User: The target is an ERCC4 domain-containing protein from Thermofilum pendens, possibly just one domain of it: MVAVKIDLEELARAVNWRGKRADYLLVGEGAVAVVEETERAKIDDVRKLESTVEALLRGPLAAAVPGLCNPFRIVAVLHSKRGVDSMVYRELMSQTRKRGVVYRAANCQQQLERVLREHGFSESSAAPPNAD

The starting design is a 67-residue minibinder: NFELKLLRKSIQRLKRASSSEEFRAVAAFARFQIRQLRKSFAGNRKLRRELRRLAREARRIIREYRQ

Folding the sequences together gives this model.
């Protein structure tokens, strides 16, 4: 599905949200991906994903995103360039599942793209100056 | 165009907002969307024209709400 990439730092400033947050969203029709990208994943990176998911479900982002896509699913991805050790992976997988929310890990860009594709995402054409 | 579809949904949400808190949140997000799309559509006249139309509608709704 086509998706819009949204920088969460920019969005948080725009809506005056001060919580822990992941790096970006991919907003598609019926689905949102939450992506935290880091060199070496830590437990705090799992907390960033959790906080962002909570903001989408019940917090300051809920009005903007869930209302645009109904019903919608959330896939939260921890993308660690140097991999995810077993302790962080266990914490990620131990998250309480809510209906329609899944937590995933990715150890490289290729794996991130595979995970996103498994959940129906494709790269958005959000760079129109070079597009036809 | 999916980005414009999302903006149109935000504008409809402004029209049906049930509280000032909801209105303010959606308005902030709509302004953010418009800002991002101005950058993204810089090289596309057709998309810029439609964006300008939607941005004017959003600004009108926000102005009227504050009065």
């Amino acid at each position: 599905m086509v998706a819009v990439k949204i920088d969460l730092e920019e969005l948080a400033r725009a809506v005056n949200w001060r919580g822990k947050r992941a790096d970006y969203l991919l907003v598609g029709e019926g689905a949102v991906a939450v992506v935290e990208e880091t060199e070496r994943a830590k437990i705090d990176d799992v907390r960033k994903l959790e906080s962002t998911v909570e903001a989408l479900l019940r917090g300051p982002l809920a009005a903007a995103v869930p209302g645009l896509c109904n019903p919608f699913r959330i896939v939260a991805v921890l993308h660690s360039k140097r991999g995810v050790d077993s302790m962080v992976y266990r914490e990620l997988m131990s998250q309480t599942r809510k209906r329609g929310v899944v937590y995933r890990a990715a150890n490289c860009q290729q794996q991130l793209e595979r995970v996103l594709r498994e959940h129906g995402f494709s790269e958005s054409s959000a760079a129109p100056p070079n597009a036809d | 165009n999916f980005e414009l579809k999302l903006l149109r949904k935000s504008i409809q949400r402004l029209k049906r907002a049930s509280s000032s808190e909801e209105f303010r949140a959606v308005a902030a997000f709509a302004r953010f969307q418009i800002r991002q799309l101005r950058k993204s559509f810089a090289g596309n006249r057709k998309l810029r024209r439609e964006l300008r139309r939607l941005a004017r509608e959003a600004r009108r709704i926000i102005r009227e709400y504050r009065q």

Where do they meet?

Advisor: Binder helix 1 lies against the target's V2, A3, V4 and V27 to E29, and reaches A63 and G67. Helix 2 covers the target's I6, E10, L11, A14, A63 and A64. All structures and outcomes here are computed, and none is measured in an assay.

User: The first round edits the binder from F to H at position 2, L to I at 6 and F to I at 29. Binder F2 touches target V2 to V4, G28 and E29; L6 touches V4, V27 and L68; F29 touches I6, L11, A64 and L68. Does this hurt or help predicted binding?

Advisor: It hurts. The binder shifts, positions 2 and 6 touch only target E29, and position 29 loses target L11 and A64. Reduced hydrophobic coverage is a likely cause.

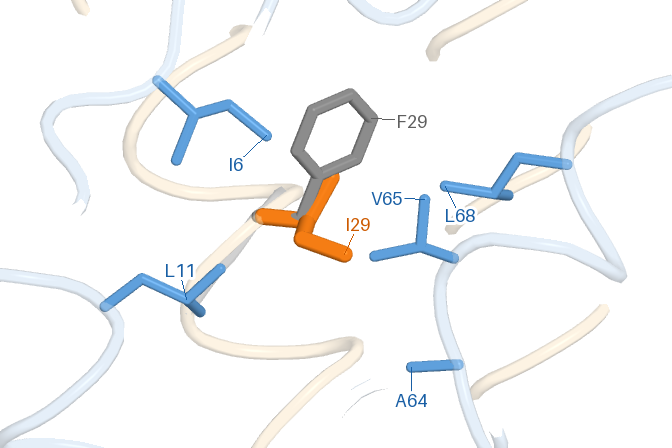
F to I at position 29 near target I6, L11 and A64, with the old side chain overlaid in gray, the new in orange and target residues in blue. Throughout, dashed lines are the polar contacts of just the one model drawn; only those that persist from model to model count as bonds in the text.

User: Take F to R at position 2 and R to K at 13, where arginine touches target A63 and G67. Is binding predicted to strengthen or weaken?

Advisor: Neither; it stays about the same. Binder R2 still meets target V2 and V4 and hydrogen-bonds to A3's backbone, while binder K13 bonds to the backbones of target A63 and V65. These bonds may offset the lost ring.

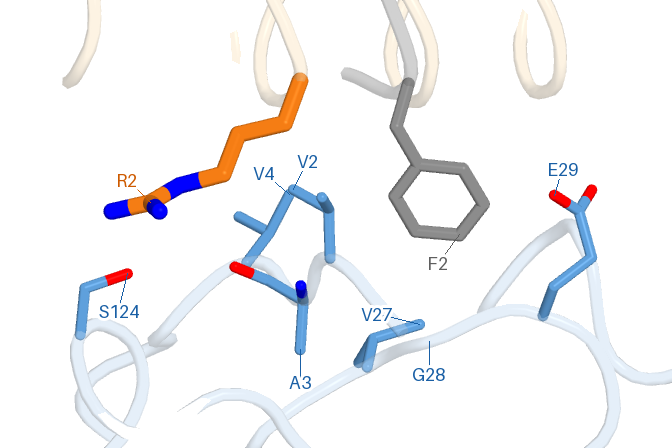
F to R at position 2, near target V2, A3 and V4.

User: Try F to K at position 2, F to Y at 29 and S to L at 40. Both rings cover hydrophobic patches; the serine has no steady contact. Is the target modelled as held more firmly than by the running best?

Advisor: No, far less firmly, with no reliable placement of the binder. Tyrosine's hydroxyl may suit that nonpolar patch poorly.

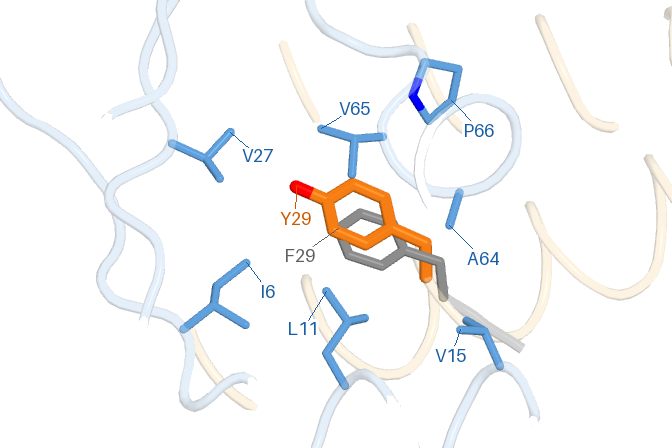
F to Y at position 29, near target I6, L11 and A64.

User: What about R to Y at position 13, F to N at 29 and F to Y at 41? The first two touch target A63 and A64 respectively; the third has no stable contact. Hurt or help?

Advisor: It hurts predicted binding greatly, leaving the arrangement uncertain. Small, polar asparagine probably cannot cover target I6 and L11.

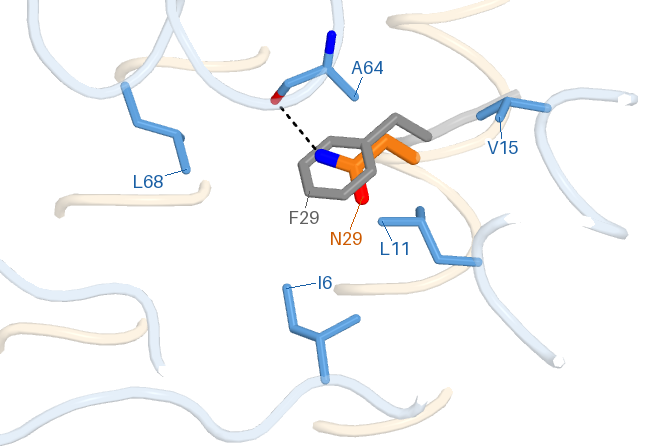
F to N at position 29, near target I6 and L11.

User: Next is E to D at position 3, R to V at 13 and R to E at 35. The originals touch target V4, bond to A63, and graze E10 and A14, respectively. Stronger or weaker?

Advisor: Predicted to be much weaker. The binder moves, position 3 only brushes target V4, and positions 13 and 35 disengage. Valine's side chain cannot hydrogen-bond, and glutamate may repel target E10.

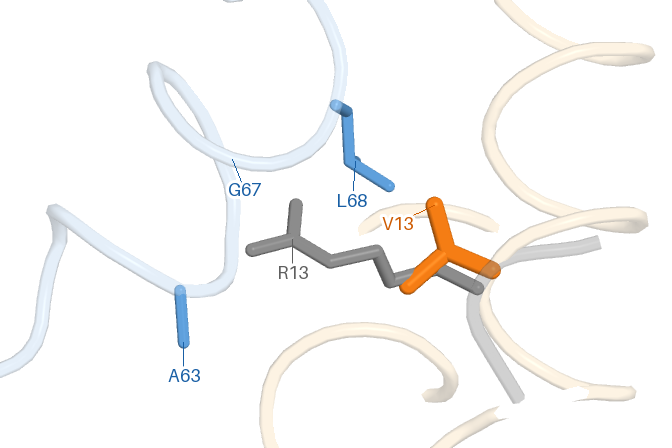
R to V at position 13, near target A63 and G67.

User: Consider L to W at position 6, over target V4 and V27, and F to W at 32, over target I6, E10, L11 and A14. Is the modelled hold firmer?

Advisor: No, less firm. Binder W6 adds target I6, but binder W32 loses target E10 and L11. The larger rings may fit less snugly.

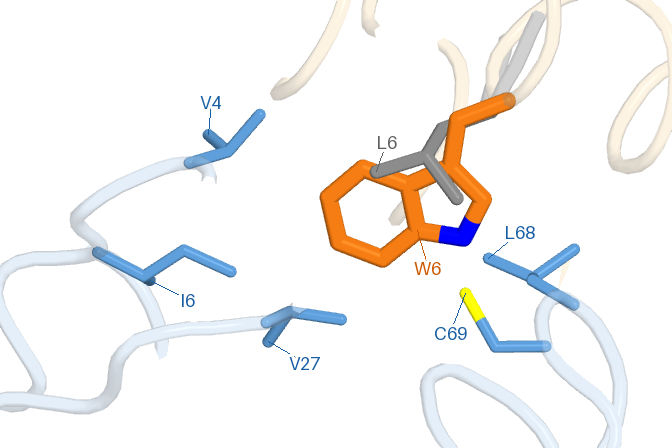
L to W at position 6, near target V4, I6 and V27.

User: Now K to N at position 5, K to R at 9 and Q to Y at 36. The originals form a salt bridge with target E29, graze L68 and hydrogen-bond to E10, respectively. Hurt or help?

Advisor: It hurts badly in the prediction. Binder Y36 reaches target A3 to K5, but the salt bridge goes and binder F2, E3 and L6 all lose target V4. Tyrosine may crowd helix 1 off that strand.

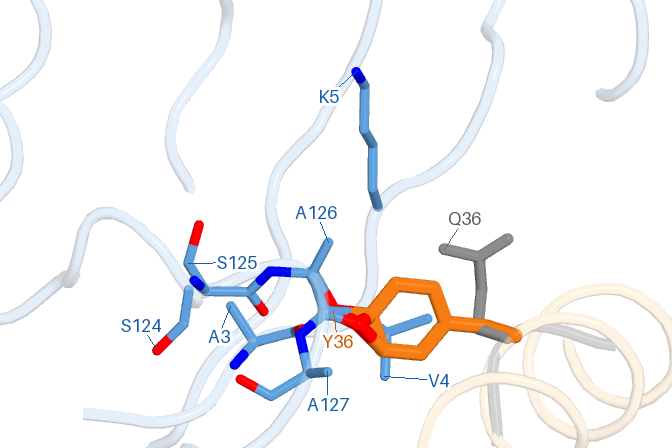
Q to Y at position 36 near target A3, V4 and K5, with the old binder overlaid on the new pose.

User: How about L to Y at position 6 and F to N at 32, which cover target V4 and L11 respectively? Stronger or weaker?

Advisor: Predicted to be far weaker, with no dependable pose. Both edits bring polar groups to largely nonpolar surfaces, a plausible cost.

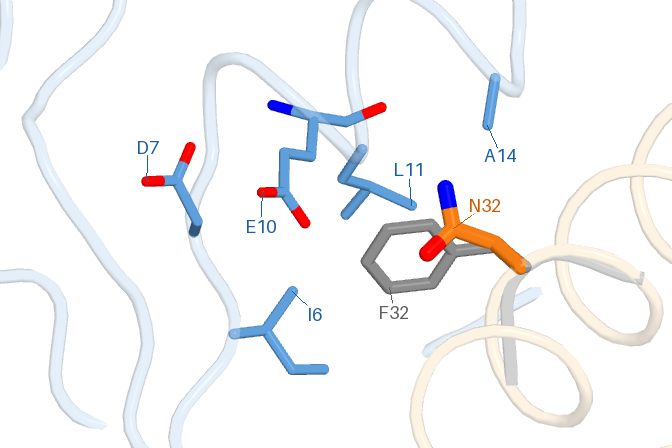
F to N at position 32 near target E10 and L11, with the variant overlaid on the earlier pose.

User: Take L to M at position 6, F to H at 29 and R to M at 35, replacing residues that touch target V4, cover L11 and graze E10, respectively. A firmer predicted hold?

Advisor: No, much looser, and the binder's position is unresolved. Histidine keeps a ring but may be too polar there.

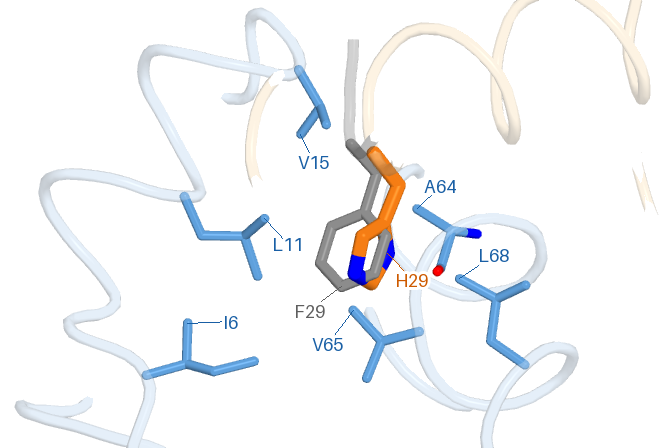
F to H at position 29, near target I6, L11 and A64.

User: Then A to F at position 28, which skims target A14 and V15, and Q to H at 36, bonded to target E10. Hurt or help?

Advisor: It hurts predicted binding severely, and no trustworthy complex emerges. A rigid ring may lack room against the target's helix.

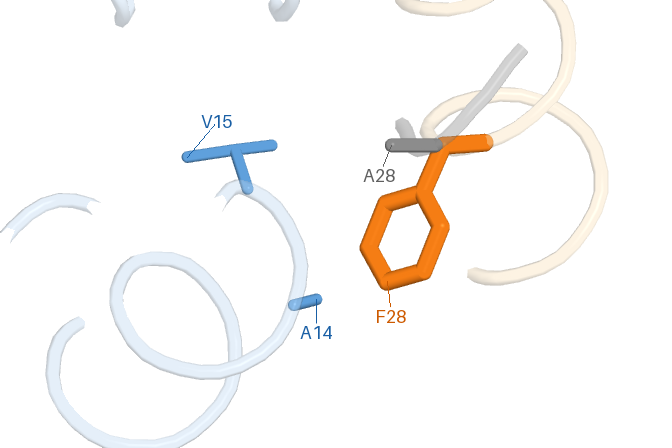
A to F at position 28, near target A14 and V15.

User: Try E to L at position 3, beside target V4; R to H at 16, without steady contact; and F to W at 32, over target L11. Stronger or weaker?

Advisor: Predicted to be much weaker, without a credible pose. Both variants with tryptophan at 32 lose ground, suggesting excess bulk, though neither isolates it.

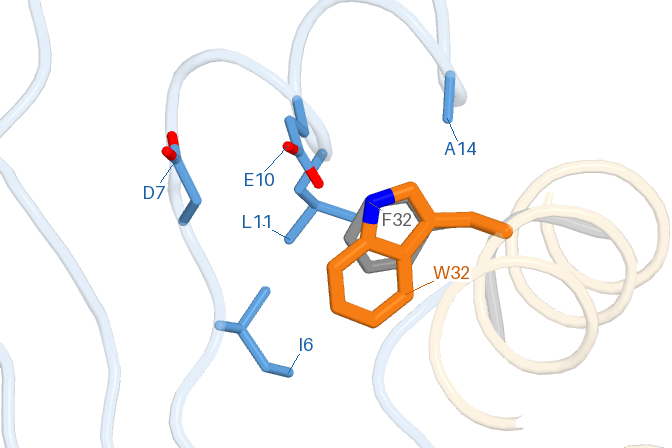
F to W at position 32, near target I6, E10 and L11.

User: Next, K to R at position 5, paired with target E29; F to A at 32, over target L11; and S to R at 40, without lasting contact. A firmer modelled hold?

Advisor: No, a looser one. The binder shifts; its R5 keeps the salt bridge and its R40 bonds to target A3's backbone. Binder A32 reaches only target I6, so is probably too small.

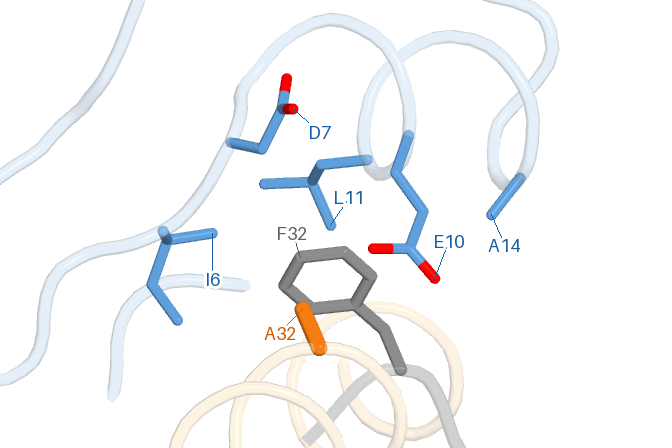
F to A at position 32, near target I6, E10 and L11.

User: Consider R to K at position 13, A to G at 28 and F to L at 32. The originals bond to target A63, skim A14 and V15, and cover I6, E10, L11 and A14, respectively. Hurt or help?

Advisor: It helps predicted binding, and all three edits carry forward in the new running best. Binder L32 rests on target E10 and L11, and binder L6, K13 and F29 gain target P66. Binder Q36 trades target E10 for target K5's backbone. Smaller side chains may let helix 2 settle better, but no edit can take sole credit.

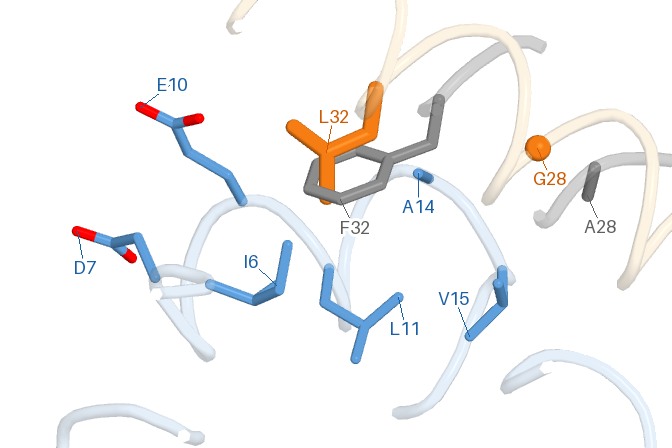
F to L at position 32 and A to G at 28, near target E10, L11 and A14.

User: From there, G to M at position 28, which grazes target A14, and G to Y at 43, a loop residue without steady contact. Stronger or weaker?

Advisor: Neither; predicted binding is similar, so the running best stays. Binder M28 meets target L11 and A14, and binder Y43 meets target P128. The pose shifts and binder F2 loses target A3 and V4, perhaps cancelling those gains.

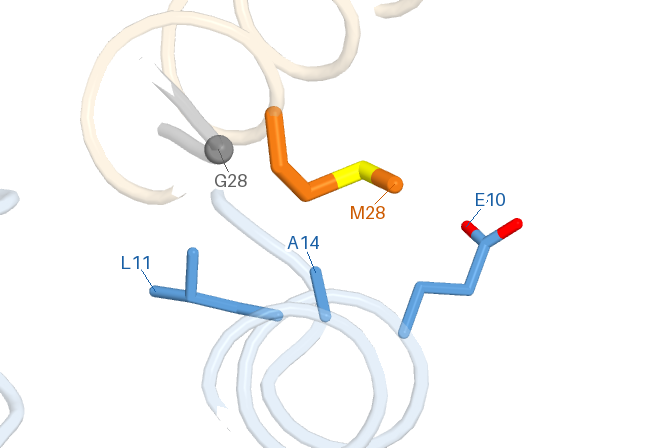
G to M at position 28, near target L11 and A14.

User: Take E to D at position 22, grazing target A63, and V to A at 26, grazing target A63 and A64. A firmer predicted hold?

Advisor: Yes, firmer, and both edits join the running best. Binder D22 sits against target A63, while binder A26 still only brushes the surface. Binder K9 gains target P66, and binder K13 moves its backbone bond from target A63 to A62. Shorter side chains may allow a closer approach.

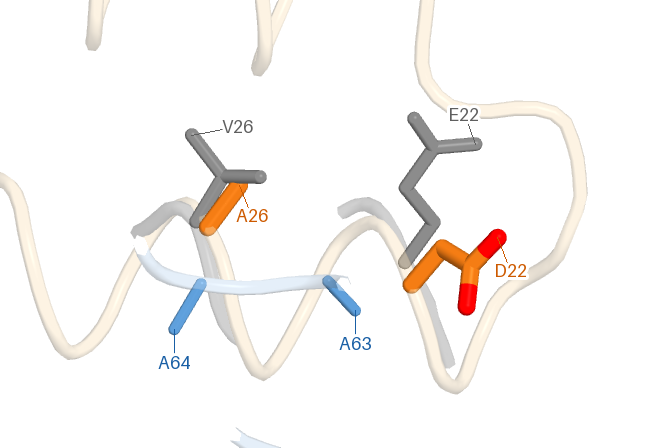
V to A at position 26 and E to D at 22, near target A63 and A64.

User: Now K to L at position 9, A to V at 25 and F to L at 29. Binder K9 pairs with target E29 and touches P66; A25 meets V15, A63 and A64; F29 covers I6, L11 and A64 to P66. Hurt or help?

Advisor: It hurts predicted binding greatly, leaving no convincing pose. Losing the charge, crowding position 25 and removing the ring could each contribute.

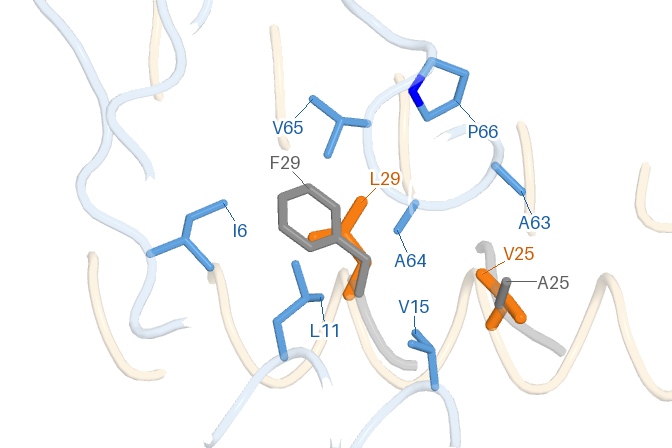
F to L at position 29 and A to V at 25, near target L11, V15 and A64.

User: What about F to Y at position 2, F to M at 29 and L to K at 32, which cover target V4, I6 and L11 respectively? Stronger or weaker?

Advisor: Predicted to be far weaker, with the docking uncertain. Placing a charge against target L11 and losing the ring at 29 are plausible causes.

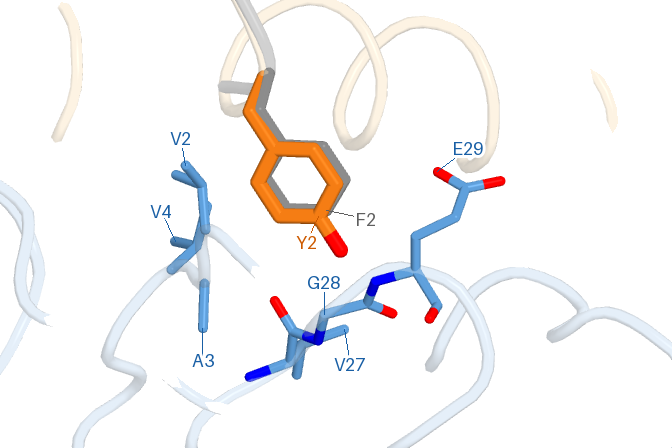
F to Y at position 2 near target V2, V4 and V27, with the variant overlaid on the earlier pose.

User: Which design is best overall?

Advisor: The one with binder K13, D22, A26, G28 and L32, confidently modelled and predicted to bind far better than the start: NFELKLLRKSIQKLKRASSSEDFRAAAGFARLQIRQLRKSFAGNRKLRRELRRLAREARRIIREYRQ

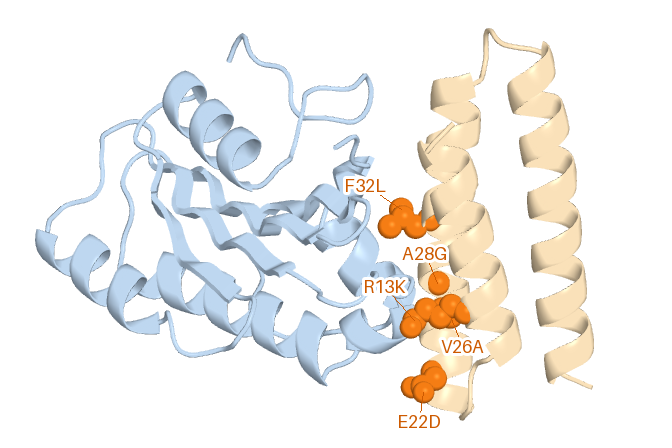
The final complex, with the target pale blue, the binder pale orange and side chains that differ from the start as orange spheres.

User: What does this target want from a binder?

Advisor: The predictions favor a hydrophobic center: phenylalanine at binder position 29 over target I6, L11 and A64 to P66, leucine at 6 over target V4 and V27, and medium-sized leucine at 32 over target L11. Every variant replacing binder F29 fares worse, though always alongside other edits. Phenylalanine at 2 covers the target's N-terminal residues, with arginine apparently tolerated.

Around that center, they favor lysines at binder positions 5 and 9 for target E29, lysine at 13 for the backbone near target A62, and compact residues at 22, 25, 26 and 28. They disfavor polar groups at 6, 29 and 32, tryptophan or alanine at 32, and rings at 28 or 36, although these lessons all come from combined edits.